Reading a binder against an ArsR-type target, mutation by mutation

The target is an HTH arsR-type domain-containing protein, and the sequence used here may be one domain of it. Proteins of the ArsR family are DNA-binding transcriptional regulators, many of which respond to metals.

Target sequence: MDKKQSIEAFAALSQETRLDVFRLLIKVGPEGMLAGEIGEHFAIKQNTMSANLAILNRAGLVRSQREGRAIRYFSDIDGVKGLLEFLLEDCCGGKPQLCQPVIASLACAC

The binder is a small helical protein of 65 residues.

Starting binder: EEEEEEEFDEEDDELLKKLKKIAKEFNEAIKELFERHGVSSEAIDVVLKKISKNAVKVLLKAMRS

A model of the two together, with the target as the first chain:
Amino acid sequence: MDKKQSIEAFAALSQETRLDVFRLLIKVGPEGMLAGEIGEHFAIKQNTMSANLAILNRAGLVRSQREGRAIRYFSDIDGVKGLLEFLLEDCCGGKPQLCQPVIASLACAC
Amino acid sequence: EEEEEEEFDEEDDELLKKLKKIAKEFNEAIKELFERHGVSSEAIDVVLKKISKNAVKVLLKAMRS
């Protein structure tokens, strides 16, 4: 993520519901959660939740995958990694042994 | 001449408190992510301190833009 994208990501998180959704998807992990399940979890109408998920998706914090007529959402690890790299920019530039293991742990080991 | 503290009024203090809360909750999510991926507690603590400080600065810019 560049600086502009990182500011937009935090703007997306500057709302309680979107922050809660982001935390939920991190907690759930790689299995993700259906958009309908997320809305029910927070007791929020589906059109409102879909708008929130779209904002998080555009900001690069979540990603989606179509499963038939349903959409499953995941935390976007690549997006989160990019945001963390931006926030740690000064640390990584001078002391890679402190930042690199953390950043590498989020990258796919592939 | 004026210090950053003089630029902060009561509304800025409430905004900063809100942004610190958002940054804290963001850090809790990131901590859970790192723990799931096996990052040591020491590395997590170092990284989270830097993230929290920079996240508040970025949030302030986002809210004022």
């Amino acid at each position: 993520m560049d600086k502009k994208q990182s500011i937009e990501a935090f703007a997306a998180l500057s709302q309680e519901t979107r922050l809660d959704v982001f935390r939920l998807l991190i907690k759930v992990g790689p299995e993700g959660m259906l958009a309908g399940e997320i809305g029910e979890h927070f007791a929020i109408k589906q059109n409102t939740m879909s708008a929130n998920l779209a904002i998080l998706n555009r900001a690069g914090l979540v990603r989606s995958q179509r499963e038939g007529r349903a959409i499953r959402y995941f935390s976007d690890i690549d997006g989160v990694k990019g945001l963390l790299e931006f926030l740690l920019e000064d640390c990584c530039g001078g002391k890679p042994q402190l930042c690199q293991p953390v950043i590498a742990s989020l990258a796919c080991a592939c | 001449e004026e210090e950053e503290e003089e630029e902060f009024d009561e509304e800025d203090d409430e905004l900063l408190k809100k942004l610190k809360k958002i940054a804290k909750e963001f850090n809790e999510a990131i901590k859970e992510l790192f723990e799931r991926h096996g990052v040591s507690s020491e590395a997590i603590d170092v990284v989270l301190k830097k993230i929290s400080k920079n996240a508040v600065k970025v949030l302030l810019k986002a809210m004022r833009s």

Every structure and every change in binding below is computed by a model that scores predicted interfaces; nothing is measured.

In the starting design, binder helices 2 and 3 lie against a largely greasy surface made by several target helices. On helix 2, binder F26 sits among target F10, L13, F22, L83 and L84. Further along, binder L33 meets target I26, I77 and L106, and binder F34 meets target L84, V102 and L106. Binder R36 hydrogen-bonds to the backbone of target I26 and K27. On helix 3, binder V47, K50 and I51 cover target L88 and its neighbors, binder N54 hydrogen-bonds to the backbone of target L87, and binder A55, V58 and L59 rest on target F10. Two spots look less comfortable: binder E25 is near target D20, and binder K61 is near target K3, each a pair of like charges.

Each mutant below is built on the running best, which at first is the starting design. Try to answer each question before reading the result.

1. What's the binding verdict on K18V, E25I and L59K, made together?

Result: Unfavorable, with much weaker predicted binding, so the starting design remains the running best. Binder K18 and E25 are on helix 2, and L59 is on helix 3. Before the change, K18 only grazes target S14, E25 lies against target L19 with D20 close by, and L59 rests on target F10. The model finds no placement of the mutant that it trusts, so the new contacts can't be read. One likely contributor is L59K, which brings a positive charge to a spot where an oily side chain meets an aromatic ring. The three mutations are not tested separately.

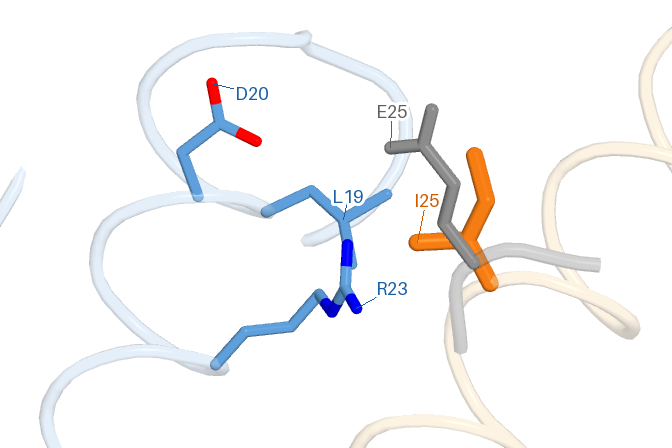
Close-up of E25I, with the old side chain gray, the new one orange and target residues L19, D20 and R23 blue. Throughout, dashed lines are the polar contacts of just the one model drawn; a bond that most other predictions lack is treated as absent in the text.

2. Do I51P, V58I and L59K undermine what the running best already does well against the target?

Result: Yes, the model predicts that they undermine it badly, and the running best is unchanged. All three positions are on binder helix 3. I51 covers target L84 and L88, V58 touches target I7 and F10, and L59 also rests on F10. With the mutations in place, the predicted complex is too uncertain to show what replaces these contacts. I51P is a plausible culprit, because proline fits poorly in the middle of a helix and this helix carries much of the interface. The trial can't separate its effect from those of the other two.

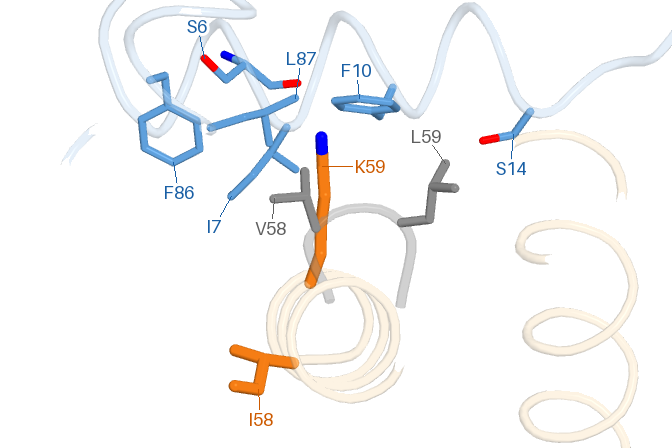
Close-up of V58I and L59K, with the mutant laid onto the earlier design's pose and target residues S6, I7, F10, S14, F86 and L87 drawn.

3. Do F26E, F34M and A62L weaken the interaction between the binder and the target?

Result: Yes, the predicted interaction weakens by a large margin, and the running best stays. On helix 2, binder F26 sits among target F10, L13, F22, L83 and L84, while F34 meets target L84, V102 and L106. Binder A62, on helix 3, has only a glancing contact with target I7. The model can't dock the mutant with confidence. F26E probably hurts, since it puts a negative charge into a pocket lined entirely with greasy side chains. How much F34M and A62L add is unknown.

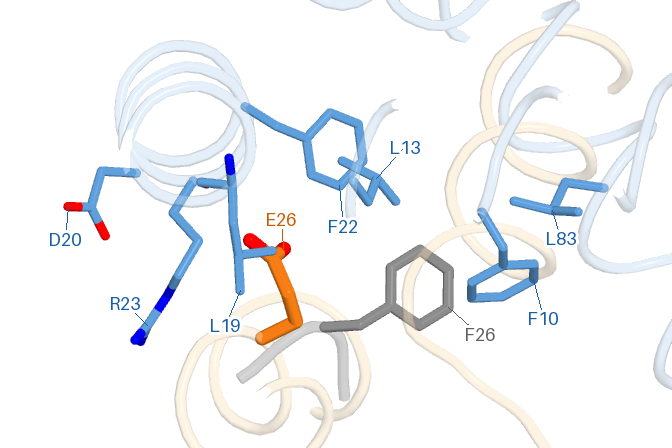
Close-up of F26E, with the mutant laid onto the earlier design's pose and target residues F10, L13, L19, D20, F22, R23 and L83 drawn.

4. What's the binding verdict on K18W, V47I, N54V and V58F as a set?

Result: Unfavorable, with much weaker binding predicted, and none of the four is carried forward. Binder K18, on helix 2, is at the fringe near target S14. The other three are on helix 3: V47 against target L88 and V102, N54 hydrogen-bonded to the backbone of target L87 and resting on that residue, and V58 against target I7 and F10. No dependable pose emerges for the mutant. The earlier contacts don't show which of the four mutations is responsible, so the cause stays open.

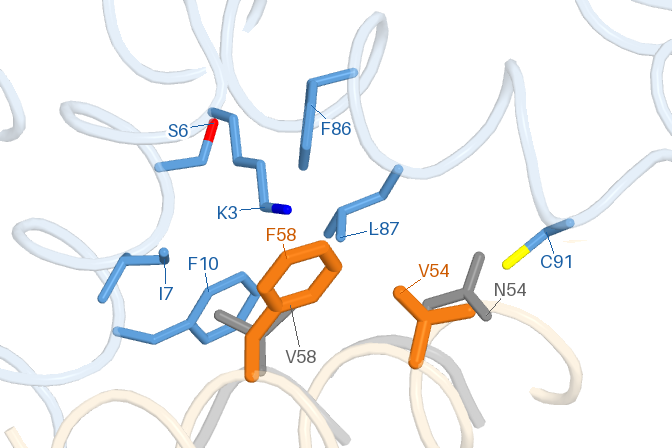
Close-up of V58F and N54V, with target residues K3, S6, I7, F10, F86, L87 and C91 drawn.

5. Do F26M, E32Y, F34L and V47W undermine what the running best already does well against the target?

Result: Yes, according to the model they undermine it severely, and the running best holds. Binder F26 fills the pocket formed by target F10, L13, F22, L83 and L84. Binder E32 is only loosely near target R23 and K27, F34 meets L84, V102 and L106, and V47 on helix 3 meets L88 and V102. The mutant's own contacts can't be trusted. F26M may well contribute, because methionine keeps the greasy character but loses the aromatic ring that sits near target F10 and F22. The other three mutations share the blame to an unknown degree.

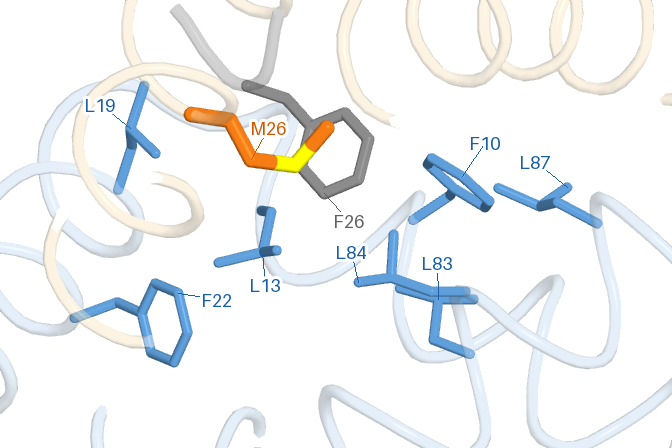
Close-up of F26M, with target residues F10, L13, L19, F22, L83, L84 and L87 drawn.

6. Do L33H, F34M and V39R weaken the interaction between the binder and the target?

Result: Yes, the predicted loss is large, and the running best is kept. Binder L33 and F34 are neighbors on helix 2. L33 rests on target I26, I77 and L106, and F34 on target L84, V102 and L106. Binder V39, in the loop between helices 2 and 3, comes only marginally near target V102 and S105. The mutant gets no reliable placement. L33H is a reasonable suspect, as it exchanges an oily side chain for a polar one where all three target partners are greasy. The trial doesn't prove that it acts alone.

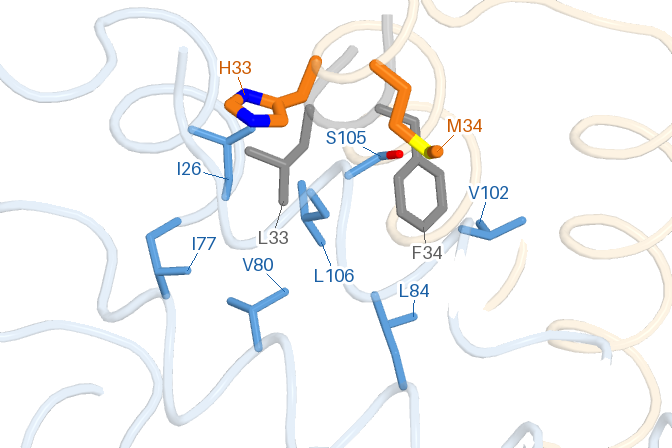
Close-up of L33H and F34M, with target residues I26, I77, V80, L84, V102, S105 and L106 drawn.

7. What's the binding verdict on L33I, F34Y and K50N together?

Result: Unfavorable, with weaker predicted binding, though the drop is smaller than a collapse; the running best stays. Binder L33 and F34 cover target I26, I77, L84, V102 and L106 from helix 2. Binder K50, on helix 3, lies along target L88 and C91. Again the model offers no pose firm enough to compare contacts. F34Y may play a part, since it adds a polar hydroxyl group where the neighboring target side chains are all greasy. L33I and K50N could matter just as much.

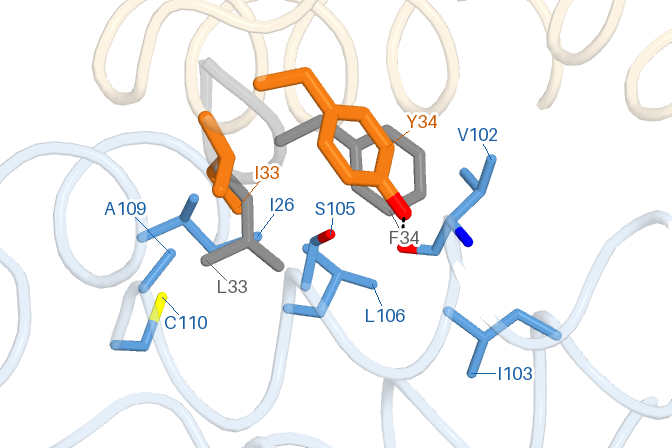
Close-up of F34Y and L33I, with target residues I26, V102, I103, S105, L106, A109 and C110 drawn.

8. Do E32D, V58L and L59T undermine what the running best already does well against the target?

Result: Yes, the prediction is a plain loss of binding, and the running best doesn't change. Binder E32 has only a faint contact with target R23 and K27, and E32D keeps its negative charge. On helix 3, binder V58 rests on target I7 and F10, and L59 on F10. V58L stays oily, while L59T is smaller and more polar. The mutant has no trustworthy pose, and the earlier contacts give no clear reason for the result. It counts against this combination, not against any one mutation.

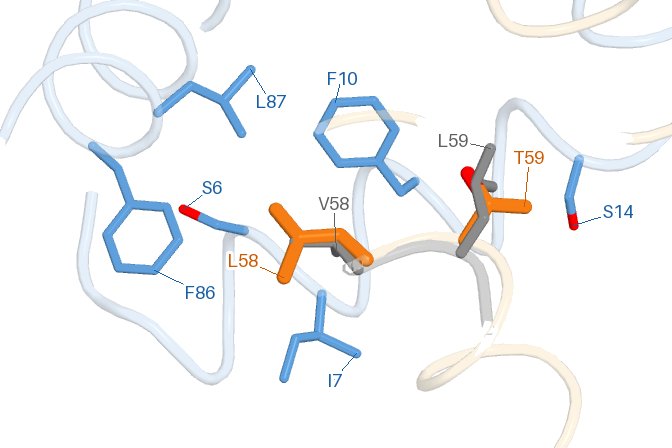
Close-up of V58L and L59T, with target residues S6, I7, F10, S14, F86 and L87 drawn.

9. Do F26L, I30M and R36D weaken the interaction between the binder and the target?

Result: Yes, the interaction is predicted to weaken greatly, and the running best stands. All three positions are on binder helix 2. F26 occupies the pocket around target F10 and F22, I30 rests on target L84, and the side chain of R36 hydrogen-bonds to the backbone of target I26 and K27. The model can't place the mutant confidently. R36D probably costs something, because a short, negative side chain replaces a long, positive one that was making a hydrogen bond. F26L and I30M may also contribute.

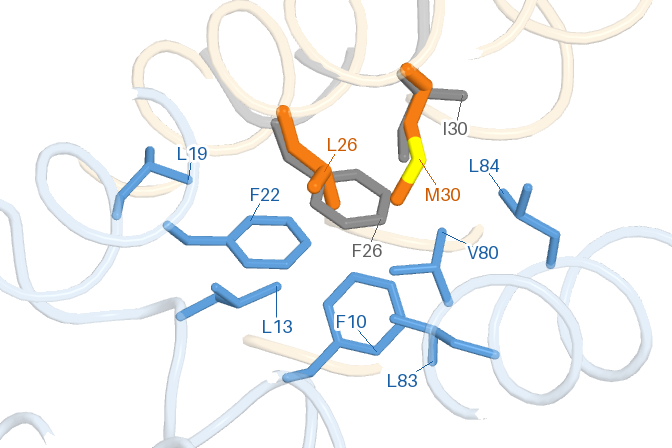
Close-up of F26L and I30M, with target residues F10, L13, L19, F22, V80, L83 and L84 drawn.

10. What's the binding verdict on E28L, L33V and K50Y?

Result: Unfavorable, and strongly so: predicted binding is much weaker, and the running best is retained. Binder E28, on helix 2, only skirts target R23. L33, on the same helix, rests on target I26, I77 and L106, and K50 on helix 3 lies along target L88 and C91. What the mutant does at these sites is unclear, as its pose is not dependable. L33V could be part of the cause, since valine is smaller than leucine and fills less of that greasy site. The other two can't be cleared.

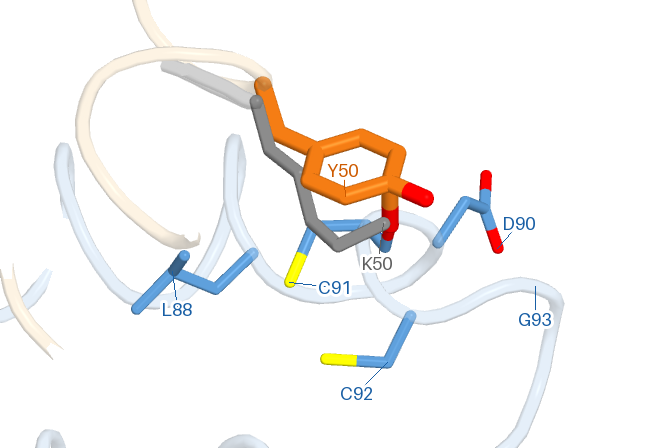
Close-up of K50Y, with target residues L88, D90, C91, C92 and G93 drawn.

11. Do E32T, K50Q and V58L undermine what the running best already does well against the target?

Result: No, they are predicted to build on it. This mutant becomes the running best, and all three mutations are carried forward. Binder T32 now rests on target I26, where E32 had only a loose contact with R23 and K27. Binder Q50 keeps K50's contacts with target L88 and C91. Binder L58 gives up I7 but keeps F10 and adds F86 and L87. Leucine's larger oily side chain likely helps it reach these greasy neighbors. V58L also appears in mutant 8, which lost, so its benefit may depend on the accompanying mutations.

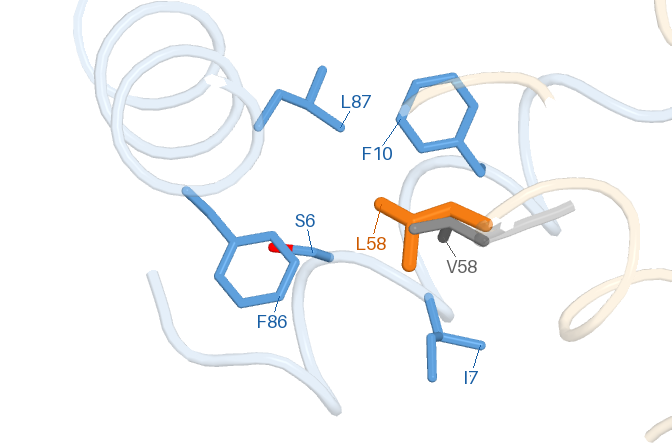
Close-up of V58L, with target residues S6, I7, F10, F86 and L87 drawn.

12. Do E25R, F26V and K61A weaken the interaction between the binder and the target?

Result: Yes, by a large predicted margin, and the running best from mutant 11 stays. In that design, binder E25 forms a salt bridge with target R23, although target D20 is still close. Binder F26 now also touches target L87, and binder K61 on helix 3 rests on I7 with K3 nearby. The mutant's pose is too uncertain to interpret. E25R likely hurts, because it replaces an attraction to target R23 with a repulsion between two positive charges. F26V shrinks a central side chain at the same time, so the loss can't be divided between them.

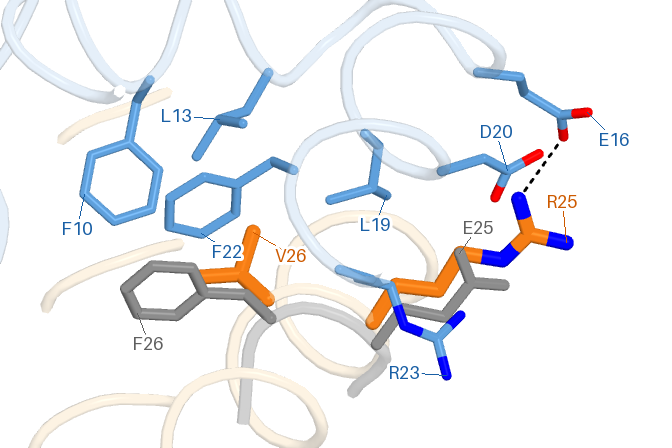
Close-up of F26V and E25R, with target residues F10, L13, E16, L19, D20, F22 and R23 drawn.

13. What's the binding verdict on A43L, I51V and L59T?

Result: Indifferent, with no real change in predicted binding. The running best is kept, and these mutations are not carried forward. All three positions are on binder helix 3, and this time the pose is readable. L43 now rests firmly on target V102, which A43 only grazed. V51 holds I51's contacts with target L84 and L88. T59 keeps only a faint contact with target F10 and S14, where L59 rested squarely on F10. The gain at V102 may offset the loss at F10.

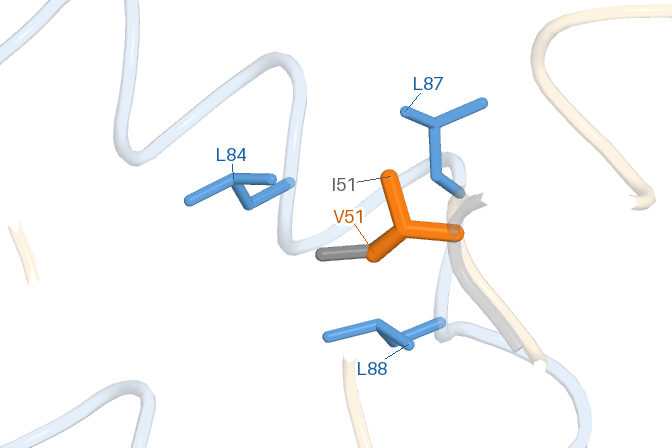
Close-up of I51V, with target residues L84, L87 and L88 drawn.

14. Do A29Q, L33K and K61L undermine what the running best already does well against the target?

Result: Yes, the model predicts severe damage, and the running best remains. On helix 2, binder A29 fits against target F22, R23 and I26, and L33 rests on target I26, I77 and L106. On helix 3, binder K61 touches target I7 near the like-charged K3. The model has little confidence in where the mutant sits. L33K probably contributes, as it places a positive charge among three greasy target side chains. A29Q and K61L are not tested apart from it.

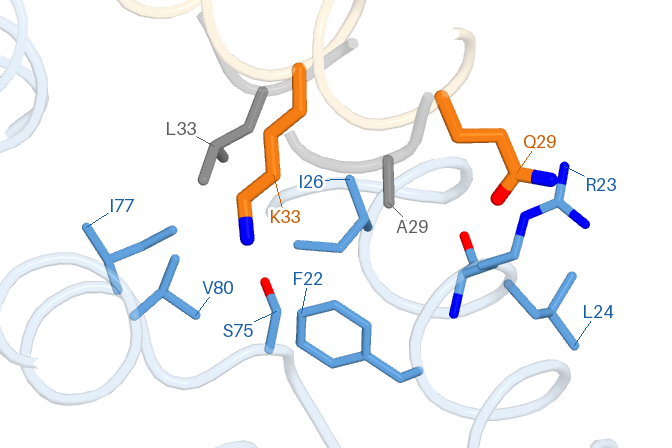
Close-up of L33K and A29Q, with the mutant laid onto the earlier design's pose and target residues F22, R23, L24, I26, S75, I77 and V80 drawn.

15. Do L33I, R36Q and A55K weaken the interaction between the binder and the target?

Result: Yes, the predicted weakening is large, and nothing is carried forward. Binder L33 covers target I26, I77 and L106, and binder R36 hydrogen-bonds to the backbone of target I26 and K27. Binder A55, on helix 3, rests on target F10. The mutant's replacement contacts can't be determined. A55K may be one cause, because it puts a long, charged side chain where a small alanine lies against an aromatic ring. L33I and R36Q alter two other established contacts, so the blame is shared.

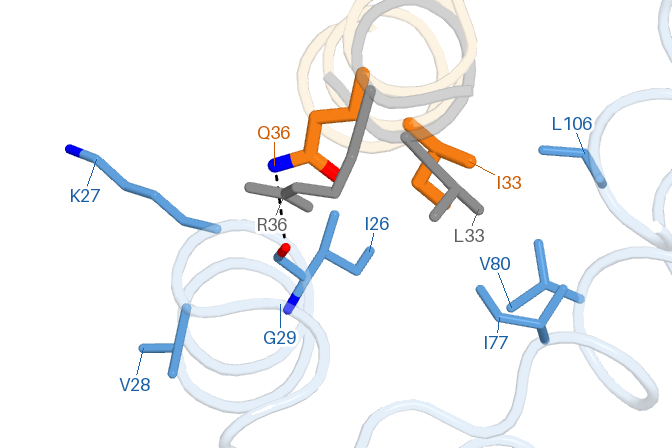
Close-up of L33I and R36Q, with target residues I26, K27, V28, G29, I77, V80 and L106 drawn.

16. What's the binding verdict on I22V, F34L, V47A and K61L?

Result: Favorable, with stronger predicted binding. This mutant becomes the running best, carrying all four mutations. On helix 2, binder V22 keeps target L19 but leaves S14, and L34 keeps V102 and L106 but leaves L84. On helix 3, A47 keeps target L88 and V102, and L61 keeps I7. Binder I51, itself unchanged, adds a contact with target L87. K61L may help by removing a positive charge close to target K3. F34L and K61L each appear in an earlier losing mutant, so this result belongs to the combination.

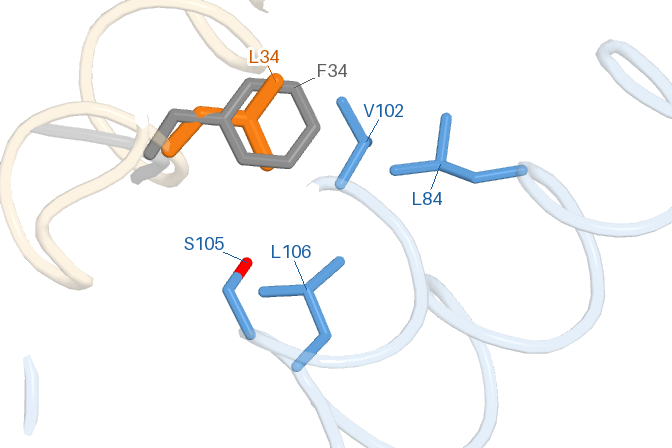
Close-up of F34L, with target residues L84, V102, S105 and L106 drawn.

17. Do E42A, S52R and L60V undermine what the running best already does well against the target?

Result: No, the prediction is that they build on it. The mutant becomes the running best, and all three mutations are kept. All are on binder helix 3, and none of the three positions has a steady contact with the target before or after. The one change listed at the interface is a loss, as binder V46 no longer rests on target L98. The contacts therefore don't explain the gain.

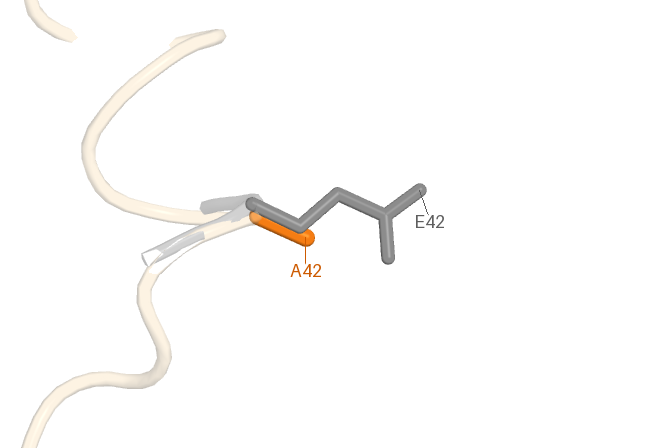
Close-up of E42A, where no target residue is close enough to be drawn.

18. Do D12N, K17R and K57R weaken the interaction between the binder and the target?

Result: No, the interaction is predicted to be essentially unaffected. The running best stays, without these mutations. Binder D12 is in a loop, K17 on helix 2 and K57 on helix 3. None has a steady contact with the target, either before or after. K17R and K57R also preserve positive charge, so a flat result is unsurprising.

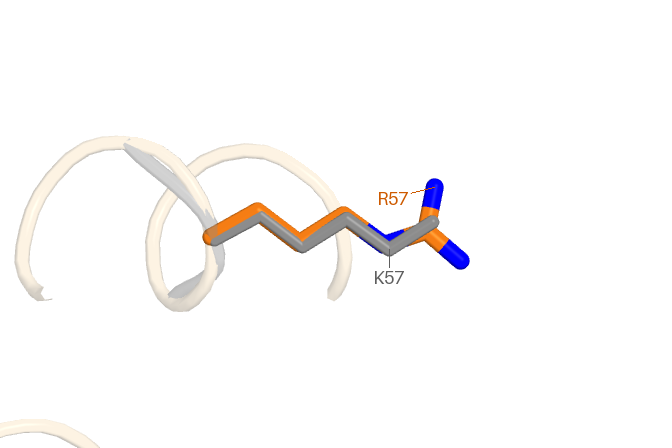
Close-up of K57R, where no target residue is close enough to be drawn.

19. What's the binding verdict on K24R, K31R and N54Q?

Result: Favorable, with stronger predicted binding, and all three mutations are carried forward. Binder K24 and K31, on helix 2, have no steady target contact before or after becoming arginine. Binder N54, on helix 3, hydrogen-bonds to the backbone of target L87 and rests on that residue. Q54 keeps the packing but loses the hydrogen bond. Nothing in these contacts accounts for the improvement.

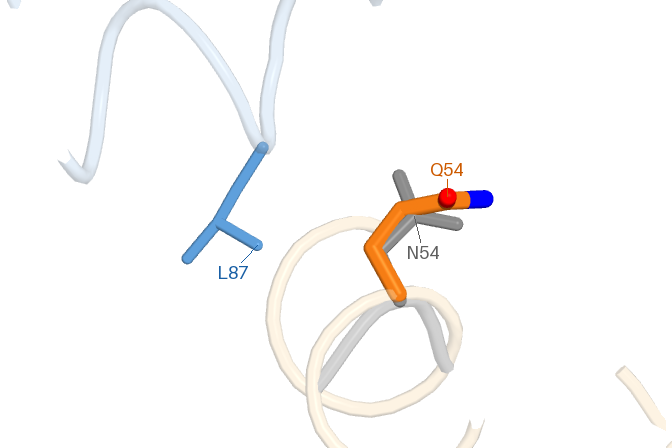
Close-up of N54Q, with target residue L87 drawn.

The last mutant is the overall best. Its predicted binding is far stronger than the starting design's, and the model is confident in its interface.

Final binder: EEEEEEEFDEEDDELLKKLKKVAREFNEAIRTLLERHGVSSAAIDVALKQIRKQAVKLLVLAMRS

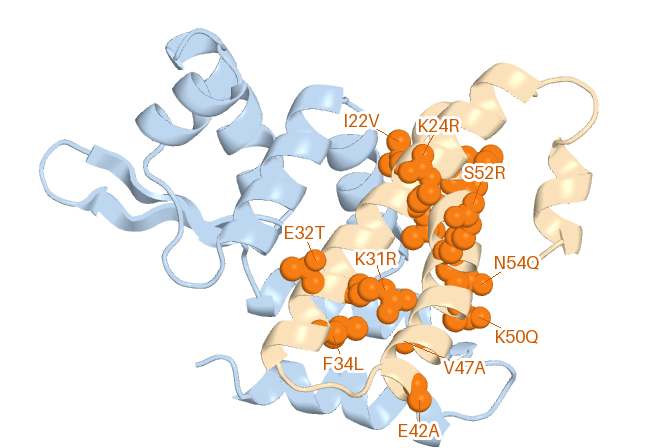
The whole final complex, with the target pale blue, the binder pale orange and the side chains that differ from the start shown as orange spheres.

What this target wants from a binder

The predictions favor a greasy, well-fitted face built from binder helices 2 and 3. Its center is F26, which sits among target F10, L13, F22, L83, L84 and L87. Glutamate, methionine, leucine and valine are all tried there, and every mutant containing one loses heavily, though always alongside other mutations. Keeping phenylalanine is the best-supported choice. L33, against target I26, I77 and L106, shows a similar pattern: histidine, isoleucine, valine and lysine all appear only in losing mutants.

Around this center, oily side chains of suitable size are favored. Leucine at 58 reaches target F10, F86 and L87 in the final design, and leucine at 61 rests on I7 without adding charge near K3. Both also appear in losing mutants, so their value may depend on context. Leucine at 34 and alanine at 47 belong to a winning set, while methionine or tyrosine at 34 and isoleucine or tryptophan at 47 appear only in losing ones. At 59, lysine appears only in large losses, while threonine goes with one loss and one neutral result. Leucine is therefore the safer choice.

Polar and charged groups seem useful where they have a clear partner. A negative side chain at 25 can pair with target R23, and arginine at 36 can hydrogen-bond to the backbone of I26 and K27. Replacements at either position appear only in losing mutants. The hydrogen bond from N54 looks less essential, since the final design gives it up.

The choices to avoid are charge placed against the greasy surface, large side chains where alanines 29 and 55 sit close to the target, and proline within helix 3. Each warning rests on mutants with several mutations, so each is a strong hint and not a proof. Some predicted gains also come with mutations that never touch the target, and the contacts leave those unexplained.